Fitting a nanobody to a Ferroplasma nucleotide-binding domain protein

The surface this nanobody covered, on a nucleotide-binding domain containing protein from Ferroplasma sp., consisted mainly of a helix and a neighboring strand. The helix offered greasy and polar side chains, while the strand also offered backbone hydrogen bonds. All structures and binding effects here were computed, not measured, and may be mistaken.

Target sequence: MISIVVGSMTEITEKQIMYVQKSIANNRKSSKNTVVLYYLRDMHFNRIKNKNFLREISISDTLIMSGGETAYSLLDASGFDYLISGEQIMPLISTGIISGGLFNGLHYIIKGGSIGEIDIYEKMIEYAAENFGTG

Starting nanobody: EVQLAESGGGLVEPGGSLRLSCAASGRTISYDILGWGRQAPGKQRELVATIGPGGDTIYVDSVKGRFTISRDNAKNTVYLQMNSLKPEDTAVYYCNALSLNDDGRFTLSWGQGTQVTVSS

Predicted structure:
Amino acid sequence: MISIVVGSMTEITEKQIMYVQKSIANNRKSSKNTVVLYYLRDMHFNRIKNKNFLREISISDTLIMSGGETAYSLLDASGFDYLISGEQIMPLISTGIISGGLFNGLHYIIKGGSIGEIDIYEKMIEYAAENFGTG
Amino acid sequence: EVQLAESGGGLVEPGGSLRLSCAASGRTISYDILGWGRQAPGKQRELVATIGPGGDTIYVDSVKGRFTISRDNAKNTVYLQMNSLKPEDTAVYYCNALSLNDDGRFTLSWGQGTQVTVSS
Repeated sequence: MISIVVGSMTEITEKQIMYVQKSIANNRKSSKNTVVLYYLRDMHFNRIKNKNFLREISISDTLIMSGGETAYSLLDASGFDYLISGEQIMPLISTGIISGGLFNGLHYIIKGGSIGEIDIYEKMIEYAAENFGTG
Repeated sequence: EVQLAESGGGLVEPGGSLRLSCAASGRTISYDILGWGRQAPGKQRELVATIGPGGDTIYVDSVKGRFTISRDNAKNTVYLQMNSLKPEDTAVYYCNALSLNDDGRFTLSWGQGTQVTVSS
């Protein structure tokens, strides 16, 4: 399962969401290829501290976090110890493995900075599916 | 919870046209990303067309230029105009709505489907 967490309206466009919908609609038979999109507008920090939310996303195989502040706040709330760095697949898009806390052993993709191309989230989903072993 | 009901399917000759409608009830779909998918016998369901709340559209290549998705928020309805139909377009057509829930999760809902058969 791939969970995508977006912190604000400045992190994702309508067209980018429409491209993620294509991935959600075309989910493969395996539950590990399931894509879920979360948008944490206005309740960013309160939502991140919610134990039920953290447990819900902790069952993922891959956690895609959009926004550096969103990613840091989510990781901090999870009680992580450190990140094991993987490949940087594009400028401001880093990958790796989360060590410690509730998200221990999850693969991560962190998108920083710019909005990116219209298909940037689809590219991150494809990278995770090809490289993190969805099953 | 949104309920989606498709209509307008039927039997049509190659090169013909059909207009599908999808009426939503239970809540407004004005803020949703709406779409149409199709499932041919023995195949996986595939998304065919989507339309955003702002009117932006995305189509798969196999229908681009032949199909037009549209929405009427006042009628809580989404449409698919299908022109230049081919036997390959034969499928059950489903509408869908991608909604942002109160918990911040996007949820995709599907209708019951309407059969389209393109045959001579």

Numbering runs sequentially along each chain, without an antibody scheme. Initially, the binder's CDR1 and CDR2 loops lay against the helix around target E14 and M18, while CDR3 paired with the strand at target L37 and Y39. A script chose the substitutions, applying them to the best design so far.

Taken alone, R to Y at position 105 in CDR3 was predicted to bind less tightly than the starting design. Both side chains rested on target V36 and Y38, but tyrosine gave up the salt bridge to target E56, the likely cost. Binder G54 and L108 also lost contacts with the helix. Arginine stayed.

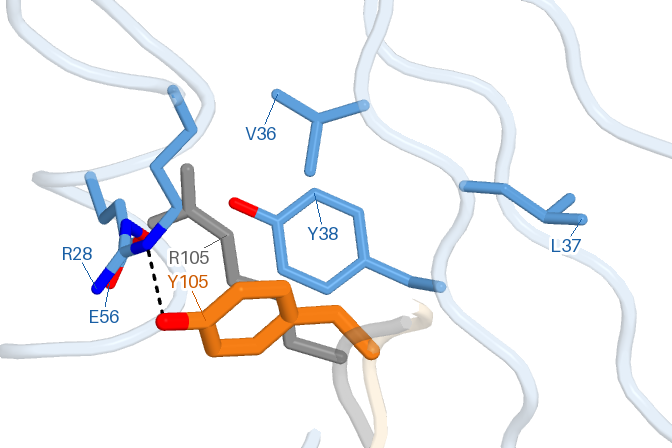
R to Y at position 105, with the old side chain gray, the new one orange, and target residues including V36, Y38 and E56 blue. In every panel, a dashed line is a polar contact in that particular model; the description keeps to bonds found in a majority of the models.

Consider D to S at position 56 in CDR2. It hardly changed predicted binding. Serine replaced a close approach of like charges with a hydrogen bond to target E14, and still touched target K15. That looked favorable, so the contacts did not explain the tie. Aspartate stayed.

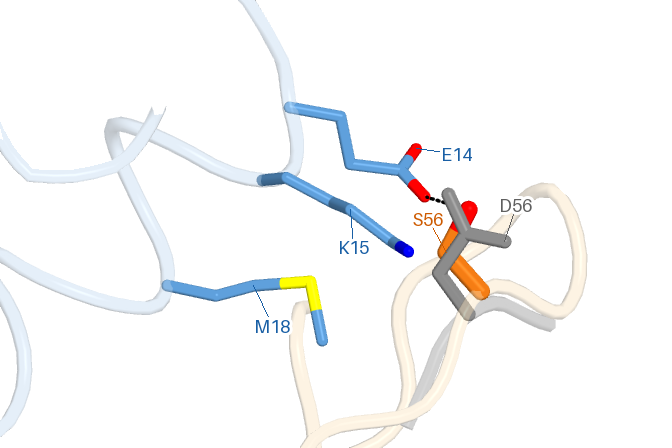
D to S at position 56, with target E14, K15 and M18.

The computed guess for G to I at position 35 in CDR1 was much weaker binding. Glycine had only grazed target Q21, and the variant could not be placed reliably on the target. Perhaps there was no room for a branched side chain. It was dropped.

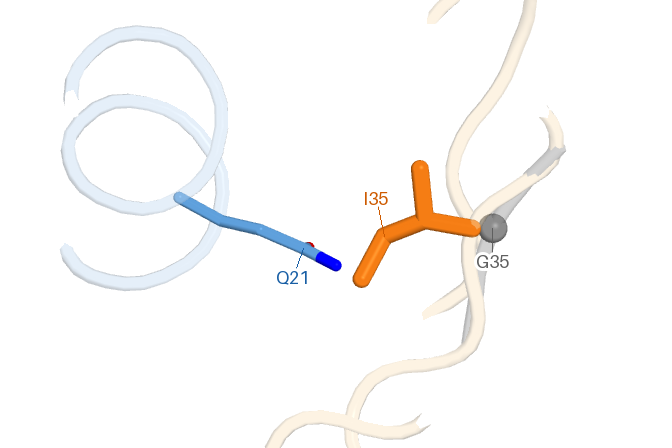
G to I at position 35, overlaid on the earlier pose beside target Q21.

The complex with I to G at position 33 in CDR1 was predicted to hold together more tightly. Isoleucine had leaned on target I17 and M18, whereas glycine merely brushed target Q21. Lost contacts could not explain a gain, though isoleucine's particular shape may have fitted awkwardly. This became the best design so far.

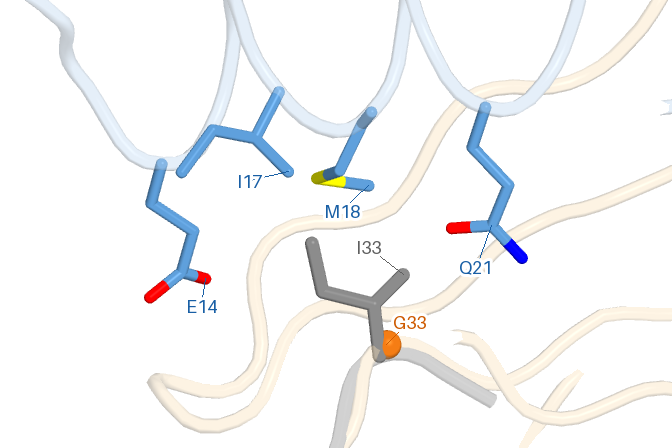
I to G at position 33, with target I17, M18 and Q21.

Taken together, T to F at position 50 and G to D at position 52 in CDR2, with L to I at position 98 in CDR3, were expected to weaken binding greatly. Binder T50 and G52 had skimmed the helix, and L98 had rested on target Q21. No dependable arrangement emerged. Crowding or an acid near target E14 might have been responsible, and none of the three was kept.

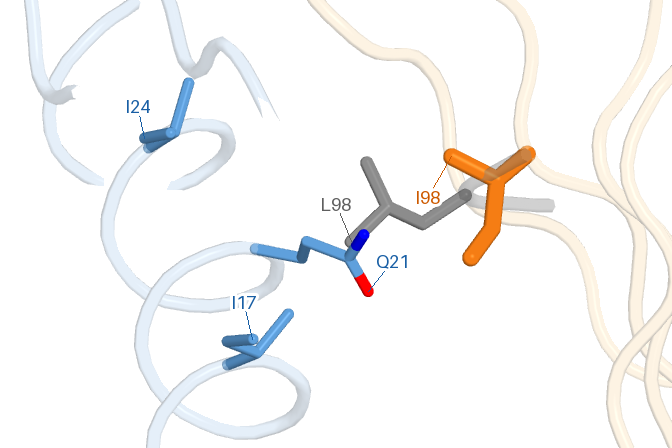
L to I at position 98, with target I17, Q21 and I24.

Now consider G to K at position 55 and D to I at position 56 in CDR2, with F to L at position 106 in CDR3. They badly hurt predicted binding and were discarded. Binder G55 and D56 had sat by target E14, while F106 spanned helix and strand through target I17, L37 and Y39. Losing that ring may have mattered, but the variant's placement was too uncertain to tell.

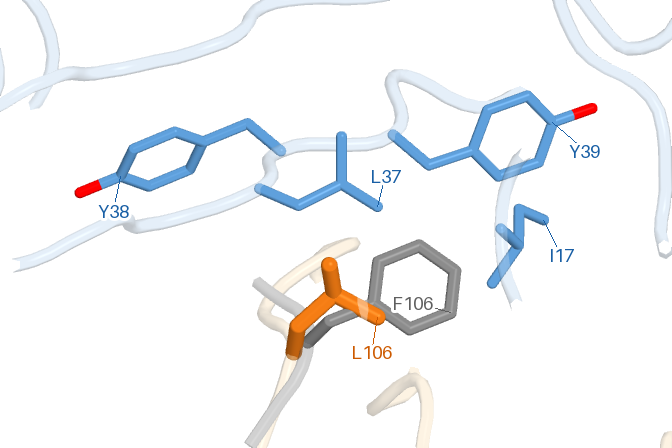
F to L at position 106, overlaid on the earlier pose with target I17, L37 and Y39.

The prediction for L to F at position 98 in CDR3 was stronger binding. Leucine had lain against target Q21 alone, while phenylalanine also reached target I17, I24 and L37. The larger ring probably filled a hydrophobic patch between helix and strand. It joined G33 in the best design so far.

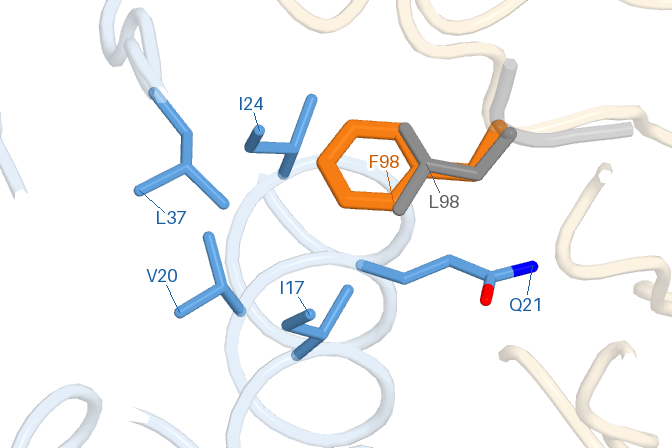
L to F at position 98, with target I17, Q21, I24 and L37.

The complex with D to S at position 56, tried on this new background, was modelled as about equally tight. Serine kept the backbone hydrogen bond to target E14 and the packing against target E14, K15 and M18. Trading charge repulsion for another hydrogen bond again brought no clear benefit, and aspartate remained.

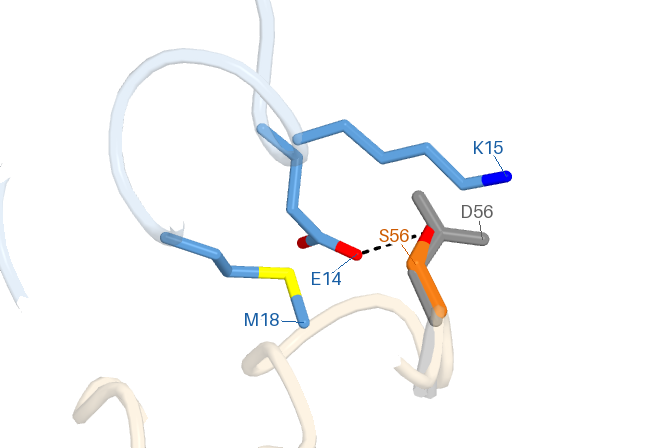
D to S at position 56, beside target E14, K15 and M18.

On its own, G to W at position 52 in CDR2 was predicted to bind far less tightly. Glycine had sat just within reach of target E14 and M18, and tryptophan left no convincing fit. As with the earlier aspartate, a side chain may have crowded the loop's approach to the helix. Glycine stayed.

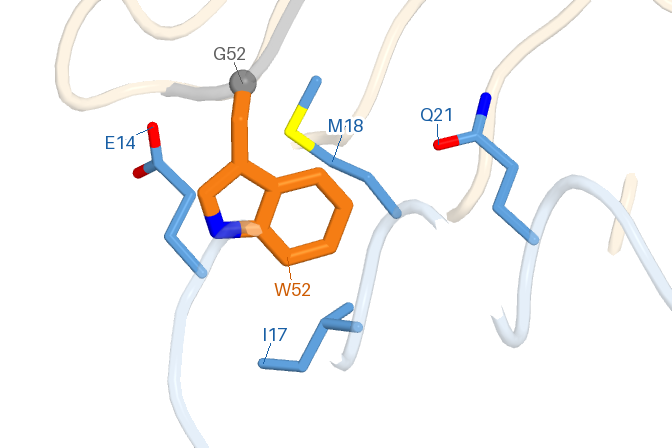
G to W at position 52, overlaid on the earlier pose near target E14 and M18.

Take G to S at position 54 in CDR2. It left predicted binding about the same. Serine added a hydrogen bond to target E14 alongside the existing backbone one, but binder D56 lost its backbone bond to that glutamate and its contact with target M18. The effects may have cancelled, and the variant was set aside.

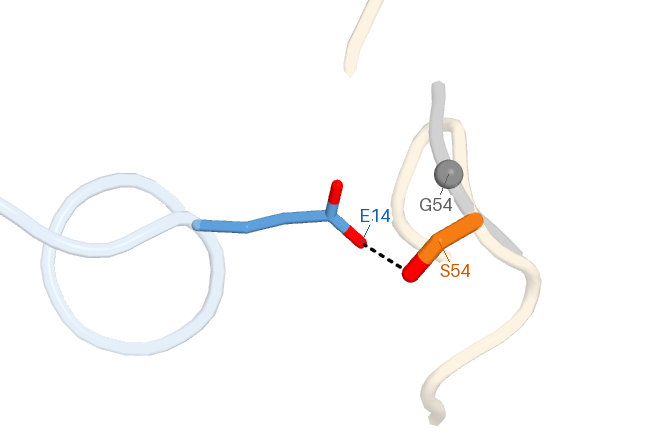
G to S at position 54, with target E14.

The computed guess for G to Y at position 33, G to S at position 54 and D to S at position 56 was stronger binding. Where glycine had offered almost nothing, tyrosine covered target E14, I17 and M18 and made a backbone hydrogen bond with target Q21. Both serines hydrogen bonded to target E14, and binder F98 gained contact with target V20. Each serine had been neutral alone, which pointed toward tyrosine, but a joint effect remained possible. All three entered the best design so far.

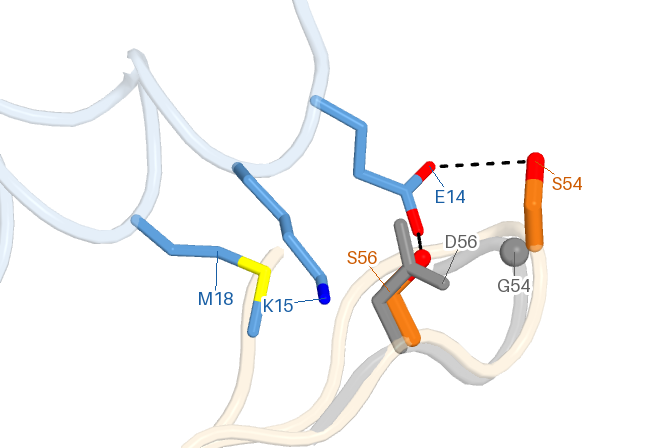
D to S at position 56 and G to S at position 54, with target E14, K15 and M18.

The complex with I to V at position 58 in CDR2 was expected to be about as tight. The shorter valine lost target K15 but still met target M18 and Y19, suggesting that those hydrophobic contacts mattered more. Isoleucine was retained.

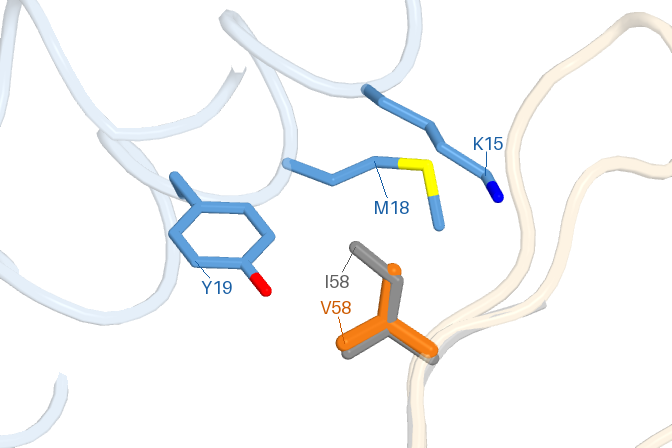
I to V at position 58, with target K15, M18 and Y19.

By itself, R to K at position 105 was predicted to bind about as well as the best design so far. Lysine preserved both the packing against target V36 and Y38 and the salt bridge to target E56. Set beside the tyrosine variant, this suggested that positive charge was what counted. Arginine stayed.

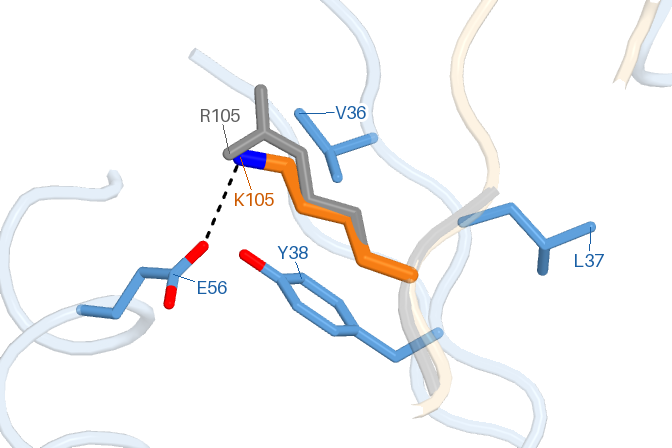
R to K at position 105, with target V36, Y38 and E56.

Consider Y to R at position 33, T to S at position 50 and I to T at position 58. They sharply reduced predicted binding, left no trustworthy placement and were dropped. Binder T50 had made only glancing contact, but Y33 and I58 had covered target I17, M18 and Y19 between them. More polar replacements probably suited that greasy stretch poorly, though none was tested separately.

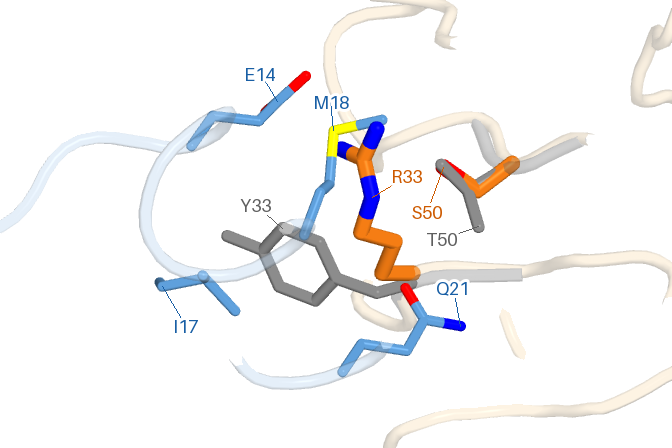
Y to R at position 33 and T to S at position 50, overlaid on the earlier pose with target I17, M18 and Q21.

The forecast for I to P at position 58 in CDR2, with L to G at position 100 and F to A at position 106 in CDR3, was much weaker binding. Binder I58 had rested on the helix, and L100 and F106 had both met target Y39. No reliable complex emerged, plausibly because so much hydrophobic surface vanished at once. The set was rejected.

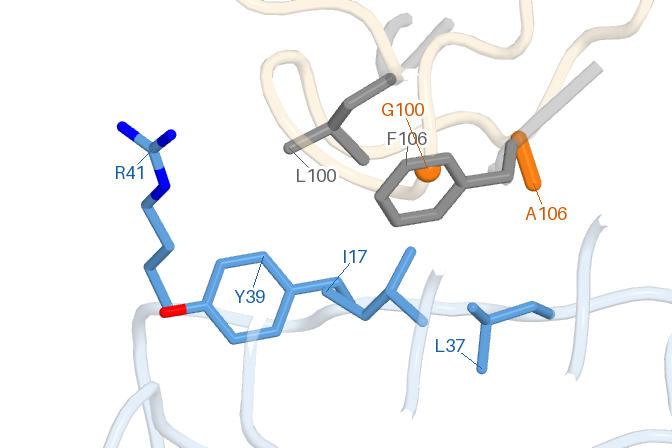
F to A at position 106 and L to G at position 100, overlaid on the earlier pose with target I17, L37 and Y39.

The complex with G to T at position 35, S to T at position 56 and G to M at position 104, one in each CDR, was predicted to be far weaker. Binder T35 gained a hydrogen bond to target Q21, and T56 kept one to target E14 while losing its backbone bond. M104 lost glycine's backbone pairing with target Y39, and binder L47 and F98 lost helix contacts. Disturbed strand pairing or crowding at position 35 could have been responsible. Nothing was carried forward.

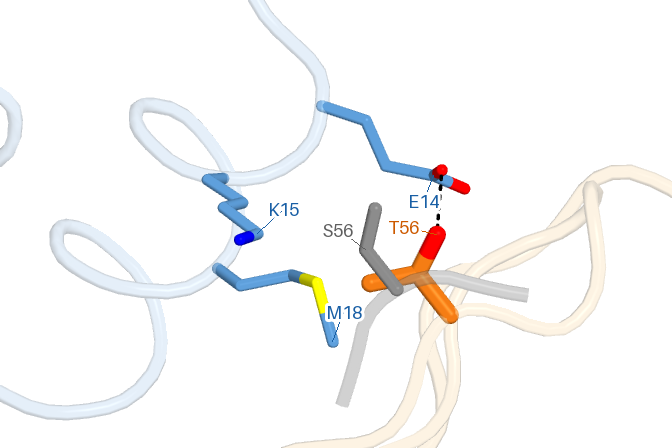
S to T at position 56, with target E14, K15 and M18.

Taken together, P to R at position 53 in CDR2, with G to D at position 104 and F to L at position 106 in CDR3, were expected to weaken binding. Binder D104 kept the strand pairing and added salt bridges to target R41 and R47, while R53 traded packing against target E14 for a backbone hydrogen bond. Leucine held target L37 but lost I17 and Y39, and binder Y33 and S56 also shed helix contacts. The lost packing may have outweighed the new charge pairs, and the variant was dropped.

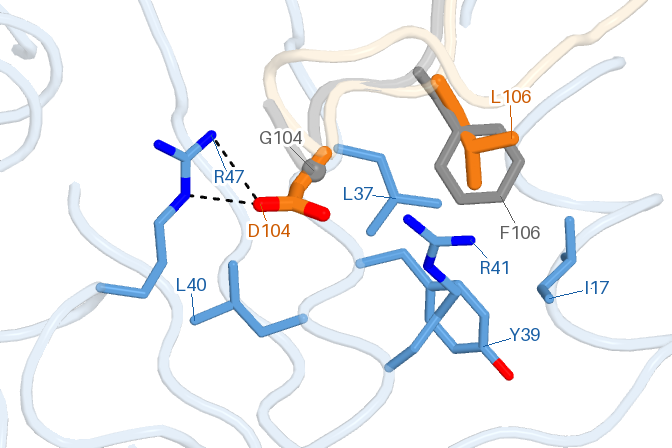
G to D at position 104 and F to L at position 106, with target L37, Y39, R41 and R47.

The best design overall carried I to Y at position 33, G to S at position 54, D to S at position 56 and L to F at position 98. It was predicted to bind far better than the start, with a confidently modelled interface.

Final sequence: EVQLAESGGGLVEPGGSLRLSCAASGRTISYDYLGWGRQAPGKQRELVATIGPSGSTIYVDSVKGRFTISRDNAKNTVYLQMNSLKPEDTAVYYCNAFSLNDDGRFTLSWGQGTQVTVSS

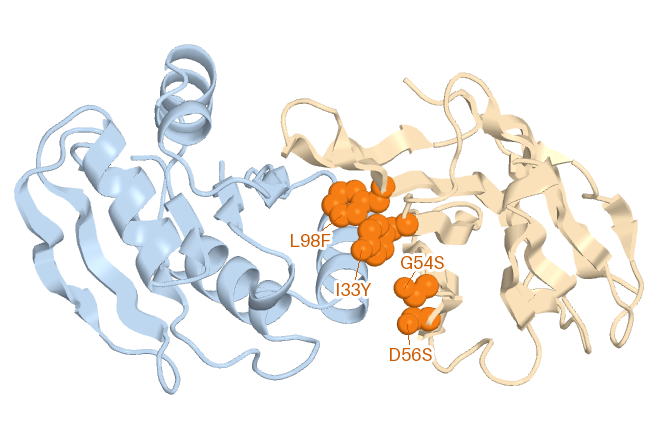
The final complex, with the target pale blue, the binder pale orange and the changed side chains as orange spheres.

The predictions favored aromatic rings over the target's hydrophobic surface, most clearly binder F98 between helix and strand. Y33 and F106 also suited it, though their evidence came from combined substitutions, and isoleucine at 33 did worse than glycine. Position 58 accepted isoleucine or valine, and position 105 preferred arginine or lysine facing target E56. Serines at 54 and 56 fitted beside target E14 without helping individually. The predictions also favored preserving the backbone pairing of binder positions 104 and 106 with the strand, and argued against adding bulk at glycines 35 and 52 or giving up hydrophobic packing for extra polar contacts.